The target is ligand-binding protein SH3 from an Acidobacteriota bacterium, shown here as the stretch that was modelled: MQTPHRKVRIKLEHRIEYPDPIRVEAGERVNVGREDADSPGWKWCKAADGREGWVPVELLSGEGAEATVLQDYSARELEVRPGEEVIVEEARHDWLLVRNGEGKRGWIPAWNTEPL
The binder is a nanobody, each chain is numbered straight through from its first residue, and the starting sequence is: QVQLVETGGGLVQAGGSLRLSCAASGRTISDYTMAWFRQAPGTEREFVALIHWNGGTSYADSVKGRFVISRDNDKNMAYLQMNSLKSEDTAIYYCGATSGPFGYSLRYPEYIKYWGQGTQVTVSS

Here is the predicted structure of the unmutated complex.
Amino acid sequence: MQTPHRKVRIKLEHRIEYPDPIRVEAGERVNVGREDADSPGWKWCKAADGREGWVPVELLSGEGAEATVLQDYSARELEVRPGEEVIVEEARHDWLLVRNGEGKRGWIPAWNTEPL
Amino acid sequence: QVQLVETGGGLVQAGGSLRLSCAASGRTISDYTMAWFRQAPGTEREFVALIHWNGGTSYADSVKGRFVISRDNDKNMAYLQMNSLKSEDTAIYYCGATSGPFGYSLRYPEYIKYWGQGTQVTVSS
């Protein structure tokens, strides 16, 4: 049986340095750039509105310099503090999409978490 | 694998300047965030400055306006220009390199994937 939500505890504070990263809806076209140097599975993309950010490669349809986004996606990161508990909603390429007690959602690295 | 070697440390009087260099080998730094951390005796390694692969910079409050981080991807080098040095800046300075898919804060040593061996900076009054 799969439990839909697991909780993890945050180890270190994180502040967002890029507050307006890429946000796209399914069916949008994006320009596709480089893959991250040590984190395969992430490509730097630019949306039509000029927003940029990392997108998981499995969400991109097609190859080359342009792709169609396969599902709604935001590269928004979540600001977190040590000891905070968050609910894990997705895991992609060593990053977790999490939701905090205020209902805010965003990405954090899996290594900044520990099981409850 | 990225190897990092710091140079340029030494003894300097308060109010003086020093430029640290970080030579990278193994891989080009063009795809990496480069960072400087420092550690005084009896303390934990603390963040000083970073320069993102796309050019953005960030500084610890204690060094803003006095230190400037830069990079030269063609030479595979990162630099830390330290001006208006204070005795509180005395520490071993470490160059670090990392990558990652997000702009997650790199102010903690746990974010750094590759470290140099460090270079001593001593600021005398």
Nobody has measured binding here; every structure and every effect described below is the output of a structure prediction model.

The starting design serves as the first reference, meaning the best design so far. In it, the binder's Arg27, in CDR1, forms a salt bridge with the target's Asp38, while the binder's His52, in CDR2, has no lasting contact with the target. If we swap in the R27K/H52R mutant, does the binder hold onto the target any differently?

Yes, it is predicted to hold on better, and this mutant becomes the reference. Lys27 keeps the salt bridge to Asp38, and Arg52 forms a new one with the target's Glu17. That extra pairing of opposite charges probably helps, though the two changes are tested only together.

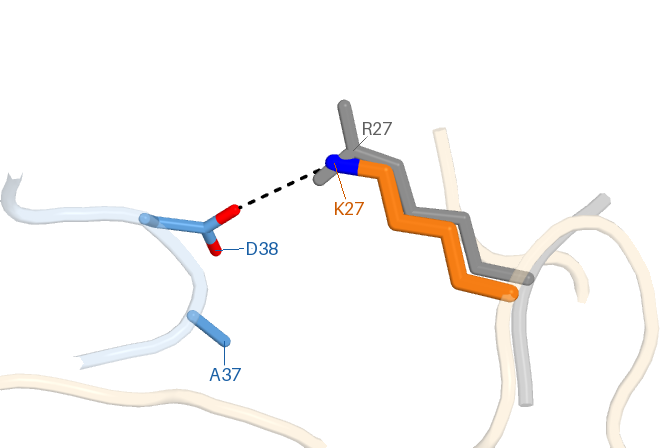
Close-up of R27K beside the target's Ala37 and Asp38, with the old side chain in gray, the new one in orange and the target's residues in blue. Here and below, any dashes link polar atoms that lie close in one sampled model; some don't hold up in repeat predictions, and the text doesn't count them.

Three CDR3 residues of the binder change next. Ser99 hydrogen-bonds to the target's Asp36 and Asp38, Phe102 packs against Trp42, Ala75, Glu77, Trp95 and Trp107, and Tyr108 packs on and hydrogen-bonds to Glu13. In which direction does S99N/F102L/Y108T push predicted binding?

Far downward, so the reference stays as it was. The model no longer settles on a reliable placement for the binder, which leaves no new contacts to read. Two aromatic rings are lost at once, which may cost packing, but the trial cannot say which change does the harm.

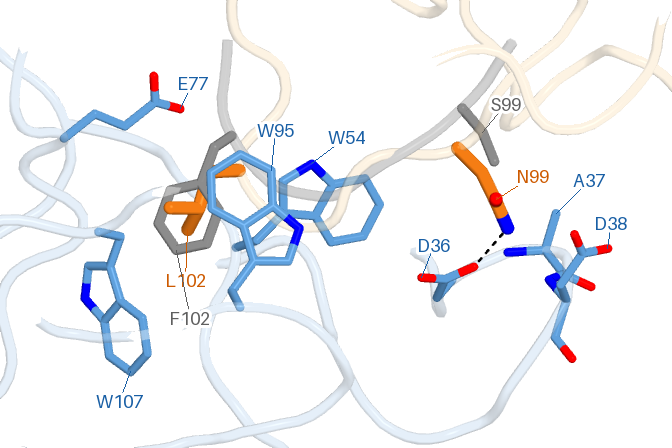
Close-up of F102L and S99N, with the target's Asp36, Ala37, Asp38, Trp54, Glu77, Trp95 and Trp107.

In the reference, the binder's Trp53, in CDR2, packs on the target's Arg34, Trp44 and Trp54, and the backbone of Gly100, in CDR3, hydrogen-bonds to Asp36. After the W53Y/G100A mutation, is the predicted binding to the target going down?

Yes, a long way down, and the reference is kept. Again the modelled position of the binder is too uncertain to interpret. Tyrosine is still aromatic but smaller than tryptophan, and alanine adds bulk where glycine has no side chain; either could matter, and nothing here separates them.

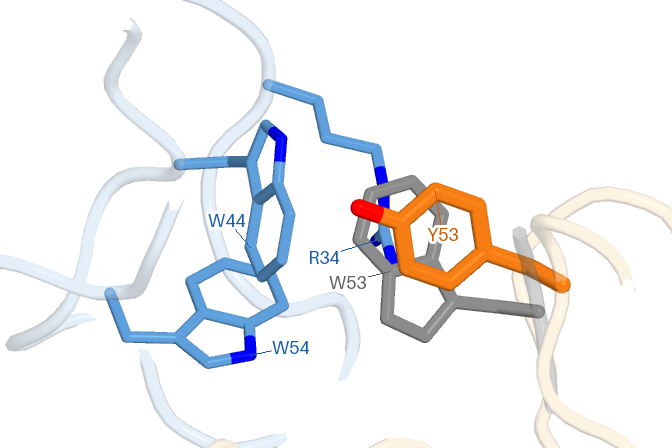
Close-up of W53Y, with the target's Arg34, Trp44 and Trp54.

The binder's Phe102 still packs among Trp42, Ala75, Glu77, Trp95 and Trp107 of the target, and the binder's Tyr111, also in CDR3, packs on the target's Trp111. Could you say whether F102L/Y111N is a favourable change for binding the target?

No, the prediction is strongly unfavourable, and the reference does not move. No trustworthy arrangement of the two proteins emerges. Both changes remove an aromatic ring from a contact with the target's aromatic residues, so lost packing is a fair guess, without telling us how the loss divides between them.

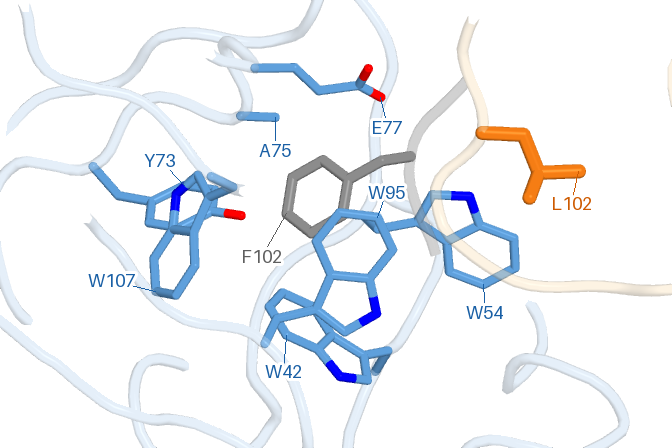
Close-up of F102L, the mutant laid onto the earlier design's pose, with the target's Trp42, Trp54, Tyr73, Ala75, Glu77, Trp95 and Trp107.

Now the binder's Phe102 changes alone, from the same tryptophan-rich surroundings. What is the predicted binding consequence of the F102V mutant for the target?

Greatly reduced binding, so the reference stands. The model cannot place this mutant with confidence either. Because nothing else differs, the effect belongs to position 102: valine is nonpolar like phenylalanine, but it is smaller and has no ring, and that probably leaves the target's aromatic surface poorly covered.

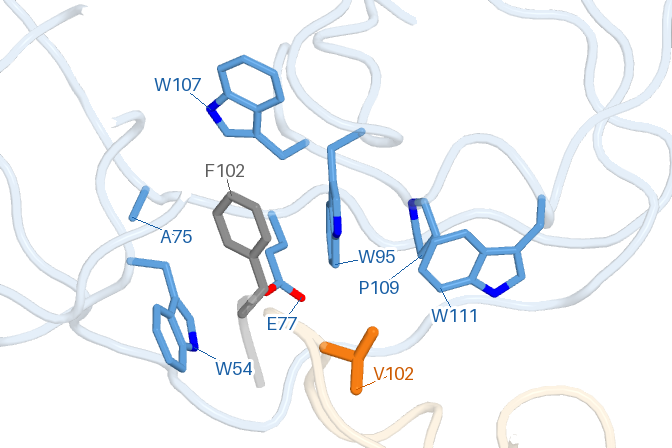
Close-up of F102V, with the target's Trp54, Ala75, Glu77, Trp95, Trp107, Pro109 and Trp111.

The binder's Asp31, in CDR1, packs on the target's Arg34 and forms a salt bridge with it. If we swap in the D31S mutant, does the binder hold onto the target any differently?

Yes, it is predicted to lose some hold, a plain loss rather than a large one, and the reference is unchanged. Ser31 makes only light contact with Arg34 and Ala37. The binder's Ser99 now packs on Ala37 and its Tyr104 on Glu17, yet these gains do not make up the difference. The likely reason is charge: serine has none to pair with Arg34.

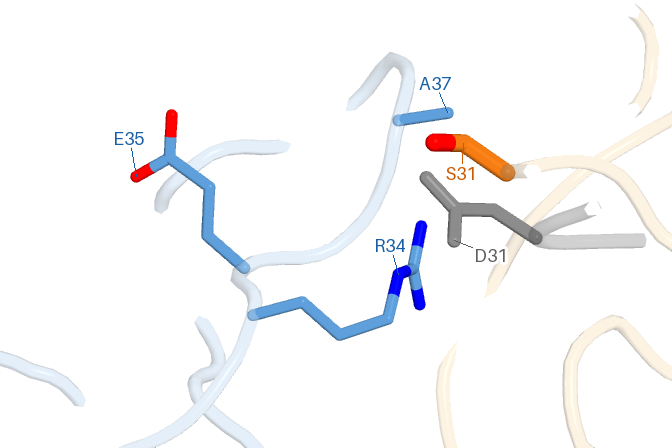
Close-up of D31S, with the target's Arg34, Glu35 and Ala37.

In CDR3, the binder's Pro101 packs on the target's Trp42, Trp54 and Trp95, and Tyr114 lightly touches Asp38. In which direction does P101D/Y114N push predicted binding?

Upward, and this mutant is the new reference. The binder's pose shifts. Asp101 packs on and hydrogen-bonds to the target's Tyr18 and Trp54, and its backbone hydrogen-bonds to Asp36; Asn114 has no lasting contact. The binder's Phe102 now reaches Asp94 and Pro109, and the backbone of Ser99 bonds to Asp38, while Tyr32 gives up its contacts with Ala37 and Asp38. Asp101 plausibly helps, since its side chain can hydrogen-bond and proline's cannot, but the paired change and the moved pose blur the credit.

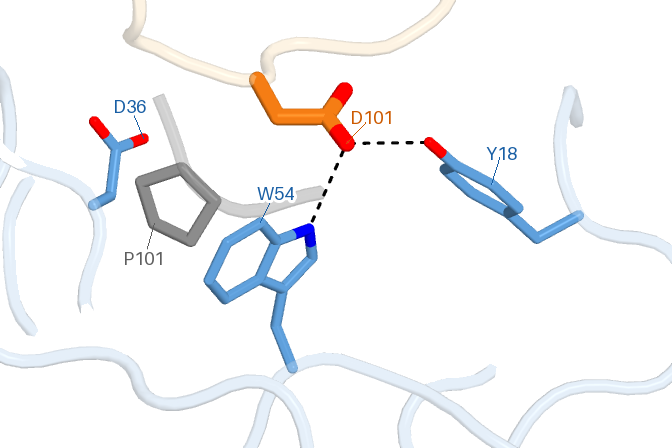
Close-up of P101D, the old binder laid onto the new pose, with the target's Tyr18, Asp36 and Trp54.

In this new reference, the binder's Thr98 lightly touches the target's Asp38, the backbone of Gly100 hydrogen-bonds to Asp36, and Tyr108 packs on Leu12 and Glu13 while its side chain bonds to the backbone of Glu13. After the T98L/G100V/Y108H mutation, is the predicted binding to the target going down?

Yes, steeply, and the reference is retained. The model finds no dependable placement. Leucine and valine bring nonpolar bulk close to the acidic Asp36 and Asp38, which seems a poor match, though the share of each of the three changes is unknown.

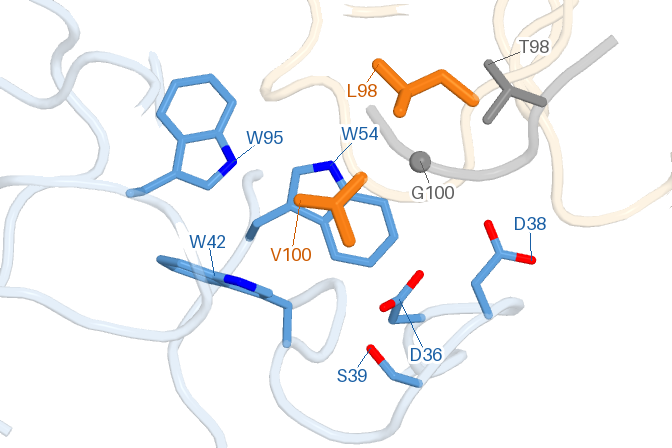
Close-up of G100V and T98L, with the target's Asp36, Asp38, Ser39, Trp42, Trp54 and Trp95.

The binder's Gly103 lightly touches the target's Glu17. Its neighbour Tyr104 hydrogen-bonds to Glu13 and packs on Glu13, His14, Arg15 and Glu17. Could you say whether G103H/Y104H is a favourable change for binding the target?

No, it is predicted to be strongly unfavourable, and the reference remains. Where the binder would sit is left unresolved. Histidine's ring is smaller than tyrosine's, and at 103 it adds a side chain where there was none; one or both may disturb the fit.

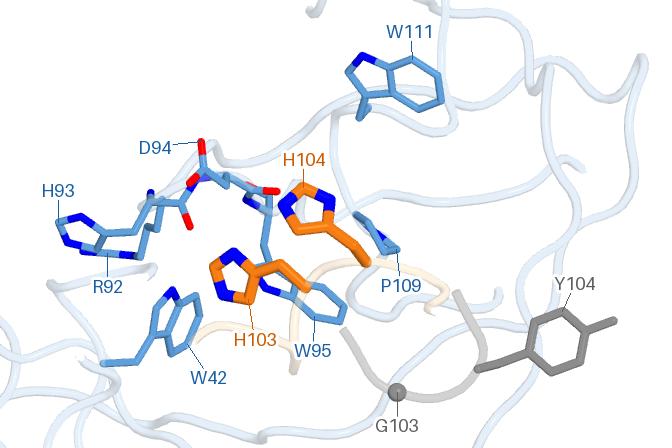
Close-up of Y104H and G103H, the mutant laid onto the earlier design's pose, with the target's Trp42, Arg92, His93, Asp94, Trp95, Pro109 and Trp111.

The binder's Ser58, in CDR2, lightly touches the target's Glu17. In CDR3, the binder's Tyr111 packs on the target's Pro109 and Trp111 and hydrogen-bonds to Asn112, while the binder's Ile112 has no lasting contact. What is the predicted binding consequence of the S58N/Y111F/I112Y mutant for the target?

Enhanced binding, making it the reference. Asn58 hydrogen-bonds to Glu17, and the binder's Arg52 now packs there too. Phe111 keeps the packing on Pro109 and Trp111 but gives up the hydrogen bond, and Tyr112 still makes no lasting contact. The new polar contact at Glu17 may contribute, but the three changes arrive together.

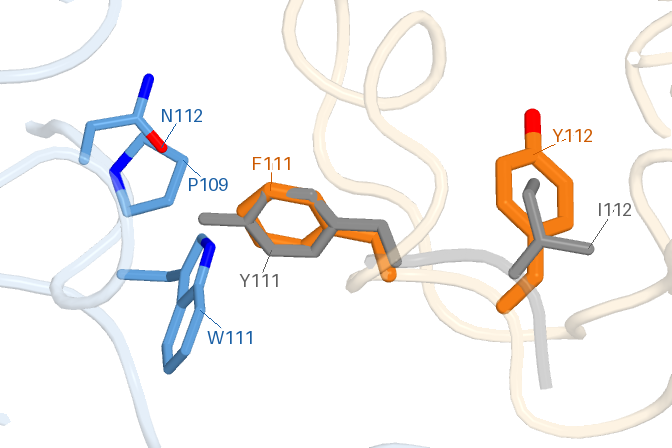
Close-up of Y111F and I112Y, with the target's Pro109, Trp111 and Asn112.

Since the pose shifted, the binder's Phe102 packs on the target's Ser39, Asp94, Trp95 and Pro109, and Gly103 lightly touches Glu17 and Tyr18. If we swap in the F102G/G103F mutant, does the binder hold onto the target any differently?

Yes, it is predicted to lose much of its hold, and the reference stays. The modelled complex is too unsure to supply contacts. The mutant still has a phenylalanine, one position further along, so where the ring sits probably matters as much as having one.

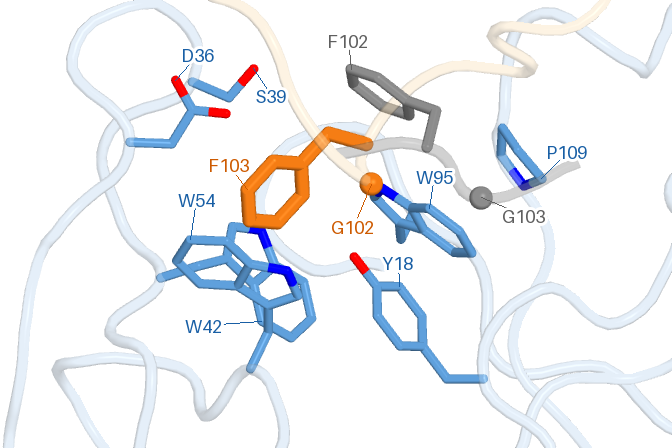
Close-up of F102G and G103F, with the target's Tyr18, Asp36, Ser39, Trp42, Trp54, Trp95 and Pro109.

The binder's Asn114, near the end of CDR3, makes only slight contact with the target's Asp38. In which direction does N114H push predicted binding?

Upward, and the mutant takes over as the reference. His114 hydrogen-bonds to Asp38, and the binder's Tyr104 now packs on Glu17. Some contacts go: Arg52 no longer packs on Glu17, the backbone of Asp101 loses its bond to Asp36, and Phe102 leaves Ser39. With a single change, the gain can be traced to position 114, probably through the new polar contact with an acidic residue.

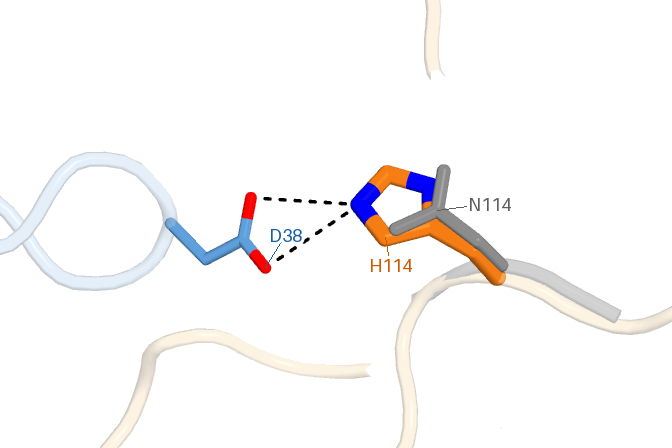
Close-up of N114H, with the target's Asp38.

The binder's Gly103 lightly touches the target's Glu17 and Tyr18, and Tyr104 hydrogen-bonds to Glu13 and packs on Glu13, His14, Arg15 and Glu17. After the G103S/Y104S mutation, is the predicted binding to the target going down?

Yes, plainly though not drastically, so the reference is kept. Ser103 packs on Tyr18 and hydrogen-bonds to Glu77. Ser104 bonds to His14 and to the backbone of Arg15, and packs on Arg15 alone. The three contacts lost in the previous mutant also return. Even so, the new bonds seem not to replace the broad packing of tyrosine's ring.

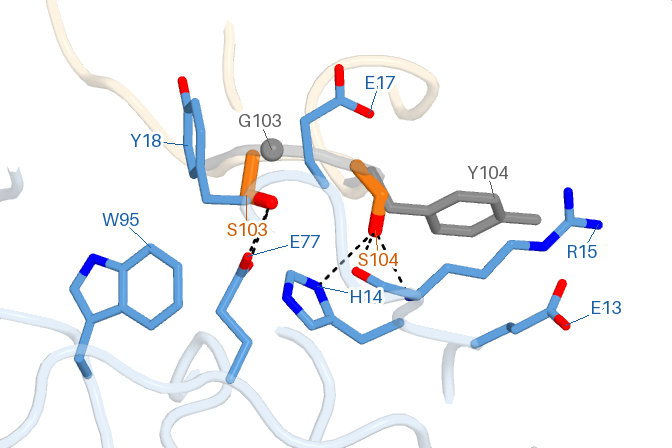
Close-up of Y104S and G103S, with the target's Glu13, His14, Arg15, Glu17, Tyr18, Glu77 and Trp95.

The binder's Asp101 packs on and hydrogen-bonds to the target's Tyr18 and Trp54. Could you say whether D101M is a favourable change for binding the target?

No, strongly unfavourable according to the model, and the reference holds. The pose shifts, and Met101 merely grazes Trp95. The binder's Tyr32 regains Asp38 and Phe102 packs on Trp54, but Thr98 loses its bond to Asp38, Tyr104 its bond to Glu13, and Phe102 its packing on Pro109. Methionine's nonpolar side chain probably cannot stand in for the acid's hydrogen bonds.

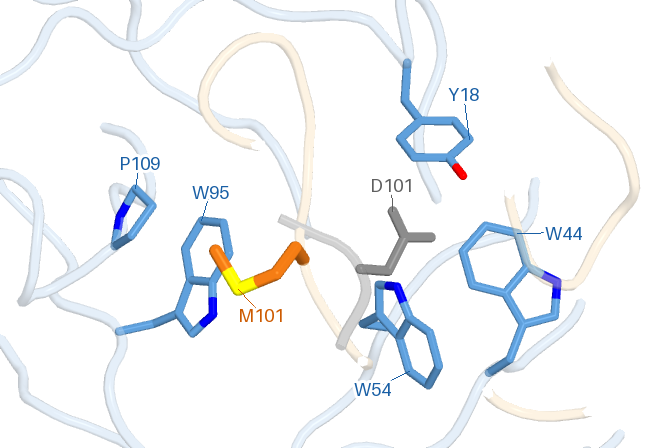
Close-up of D101M, with the target's Tyr18, Trp44, Trp54, Trp95 and Pro109.

The binder's Thr98, at the start of CDR3, hydrogen-bonds to the target's Asp38. What is the predicted binding consequence of the T98K mutant for the target?

Greatly reduced binding, and the reference is unchanged. Yet Lys98 forms a salt bridge with Asp36 and a hydrogen bond to Ser39, which looks attractive on paper. The contacts do not explain the loss.

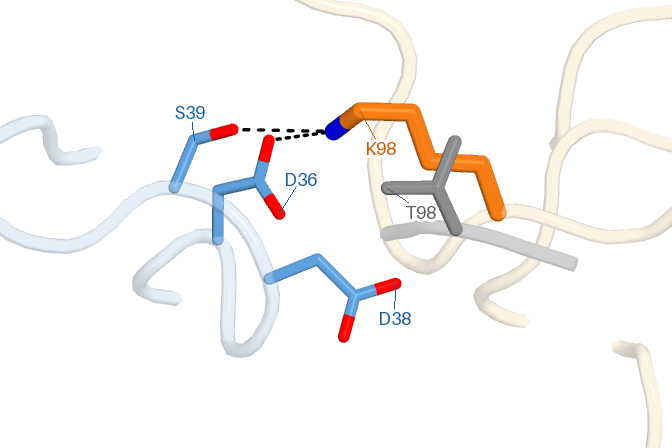
Close-up of T98K, with the target's Asp36, Asp38 and Ser39.

The binder's Ser99 hydrogen-bonds to the target's Asp36 and Asp38, through its backbone as well in the case of Asp38, and packs on Asp38. Asp101 still holds Tyr18 and Trp54. If we swap in the S99N/D101N mutant, does the binder hold onto the target any differently?

Yes, the model expects a large loss of hold, and the reference stays. Asn99 only packs on Asp38. Asn101 keeps Trp54 and gains backbone bonds to Asp36 and Trp95, but loses Tyr18. The binder's Thr98, Gly100 and Tyr104 also lose their hydrogen bonds to Asp38, Asp36 and Glu13. This wide loss of polar contacts fits the result, without showing which change begins it.

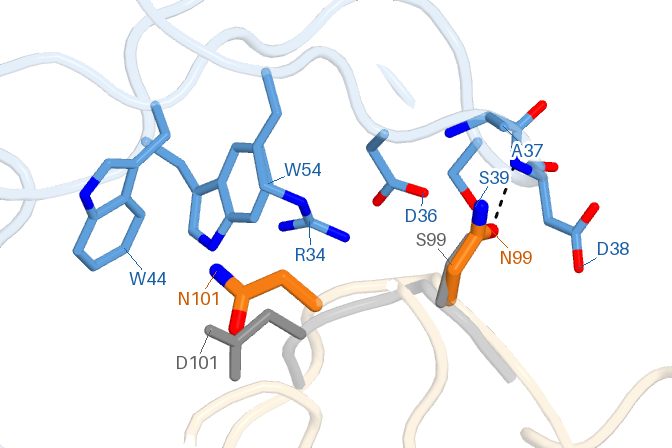
Close-up of S99N and D101N, with the target's Arg34, Asp36, Ala37, Asp38, Ser39, Trp44 and Trp54.

Ser99 of the binder has the same contacts with the target's Asp36 and Asp38, and Tyr108 packs on Leu12 and Glu13 and bonds to the backbone of Glu13. In which direction does S99F/Y108K push predicted binding?

Far downward, leaving the reference in place. The model gives no placement worth reading. A large nonpolar ring is probably a poor substitute for a small polar serine beside two acidic residues, but the loss of Tyr108 may matter too.

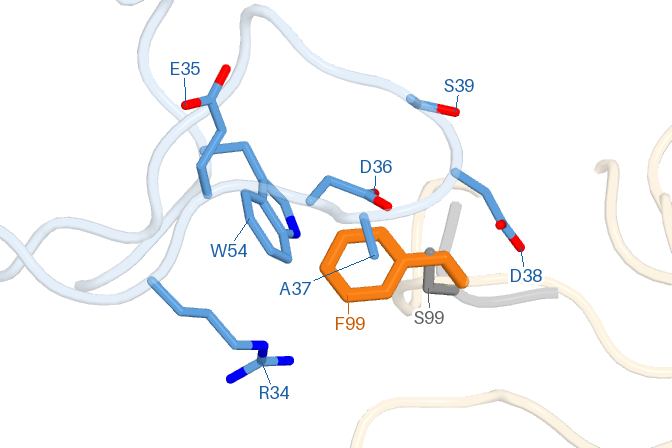
Close-up of S99F, the mutant laid onto the earlier design's pose, with the target's Arg34, Glu35, Asp36, Ala37, Asp38, Ser39 and Trp54.

Which design is best overall? It is the N114H mutant, which differs from the start by R27K/H52R/S58N/P101D/Y111F/I112Y/Y114H and is predicted to bind far better than it: QVQLVETGGGLVQAGGSLRLSCAASGKTISDYTMAWFRQAPGTEREFVALIRWNGGTNYADSVKGRFVISRDNDKNMAYLQMNSLKSEDTAIYYCGATSGDFGYSLRYPEFYKHWGQGTQVTVSS

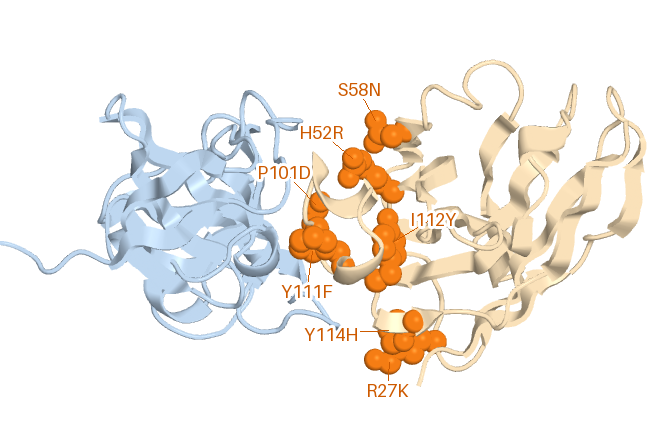
The whole final complex, with the target in pale blue, the binder in pale orange and the side chains that differ from the start as orange spheres.

What does this target want from a binder? The predictions favor a CDR3 that combines aromatic packing with well-placed polar contacts. Position 102 needs phenylalanine against Trp95 and Pro109: valine alone fails badly, and leucine and glycine fail in combinations. Position 101 favors aspartate, which reaches Tyr18 and Trp54; methionine alone is far worse, and asparagine fails alongside a change at 99. Position 114 favors histidine over asparagine, facing Asp38.

Charge should be matched locally. Aspartate at 31 suits Arg34, and a positive residue at 27 or 52 can pair with Asp38 or Glu17. But more positive charge is not always better, as lysine at 98 shows; threonine is the safer choice there.

Other lessons are less certain, because the changes came in groups. The predictions favor keeping a small serine at 99, glycine at 100, tryptophan at 53, and tyrosine at 104 and 108. At 111, an aromatic ring against Pro109 and Trp111 seems to be enough, with or without a hydroxyl. What to avoid is trimming these rings, adding bulk beside Asp36 and Asp38, or judging a change only by the new bonds it appears to make.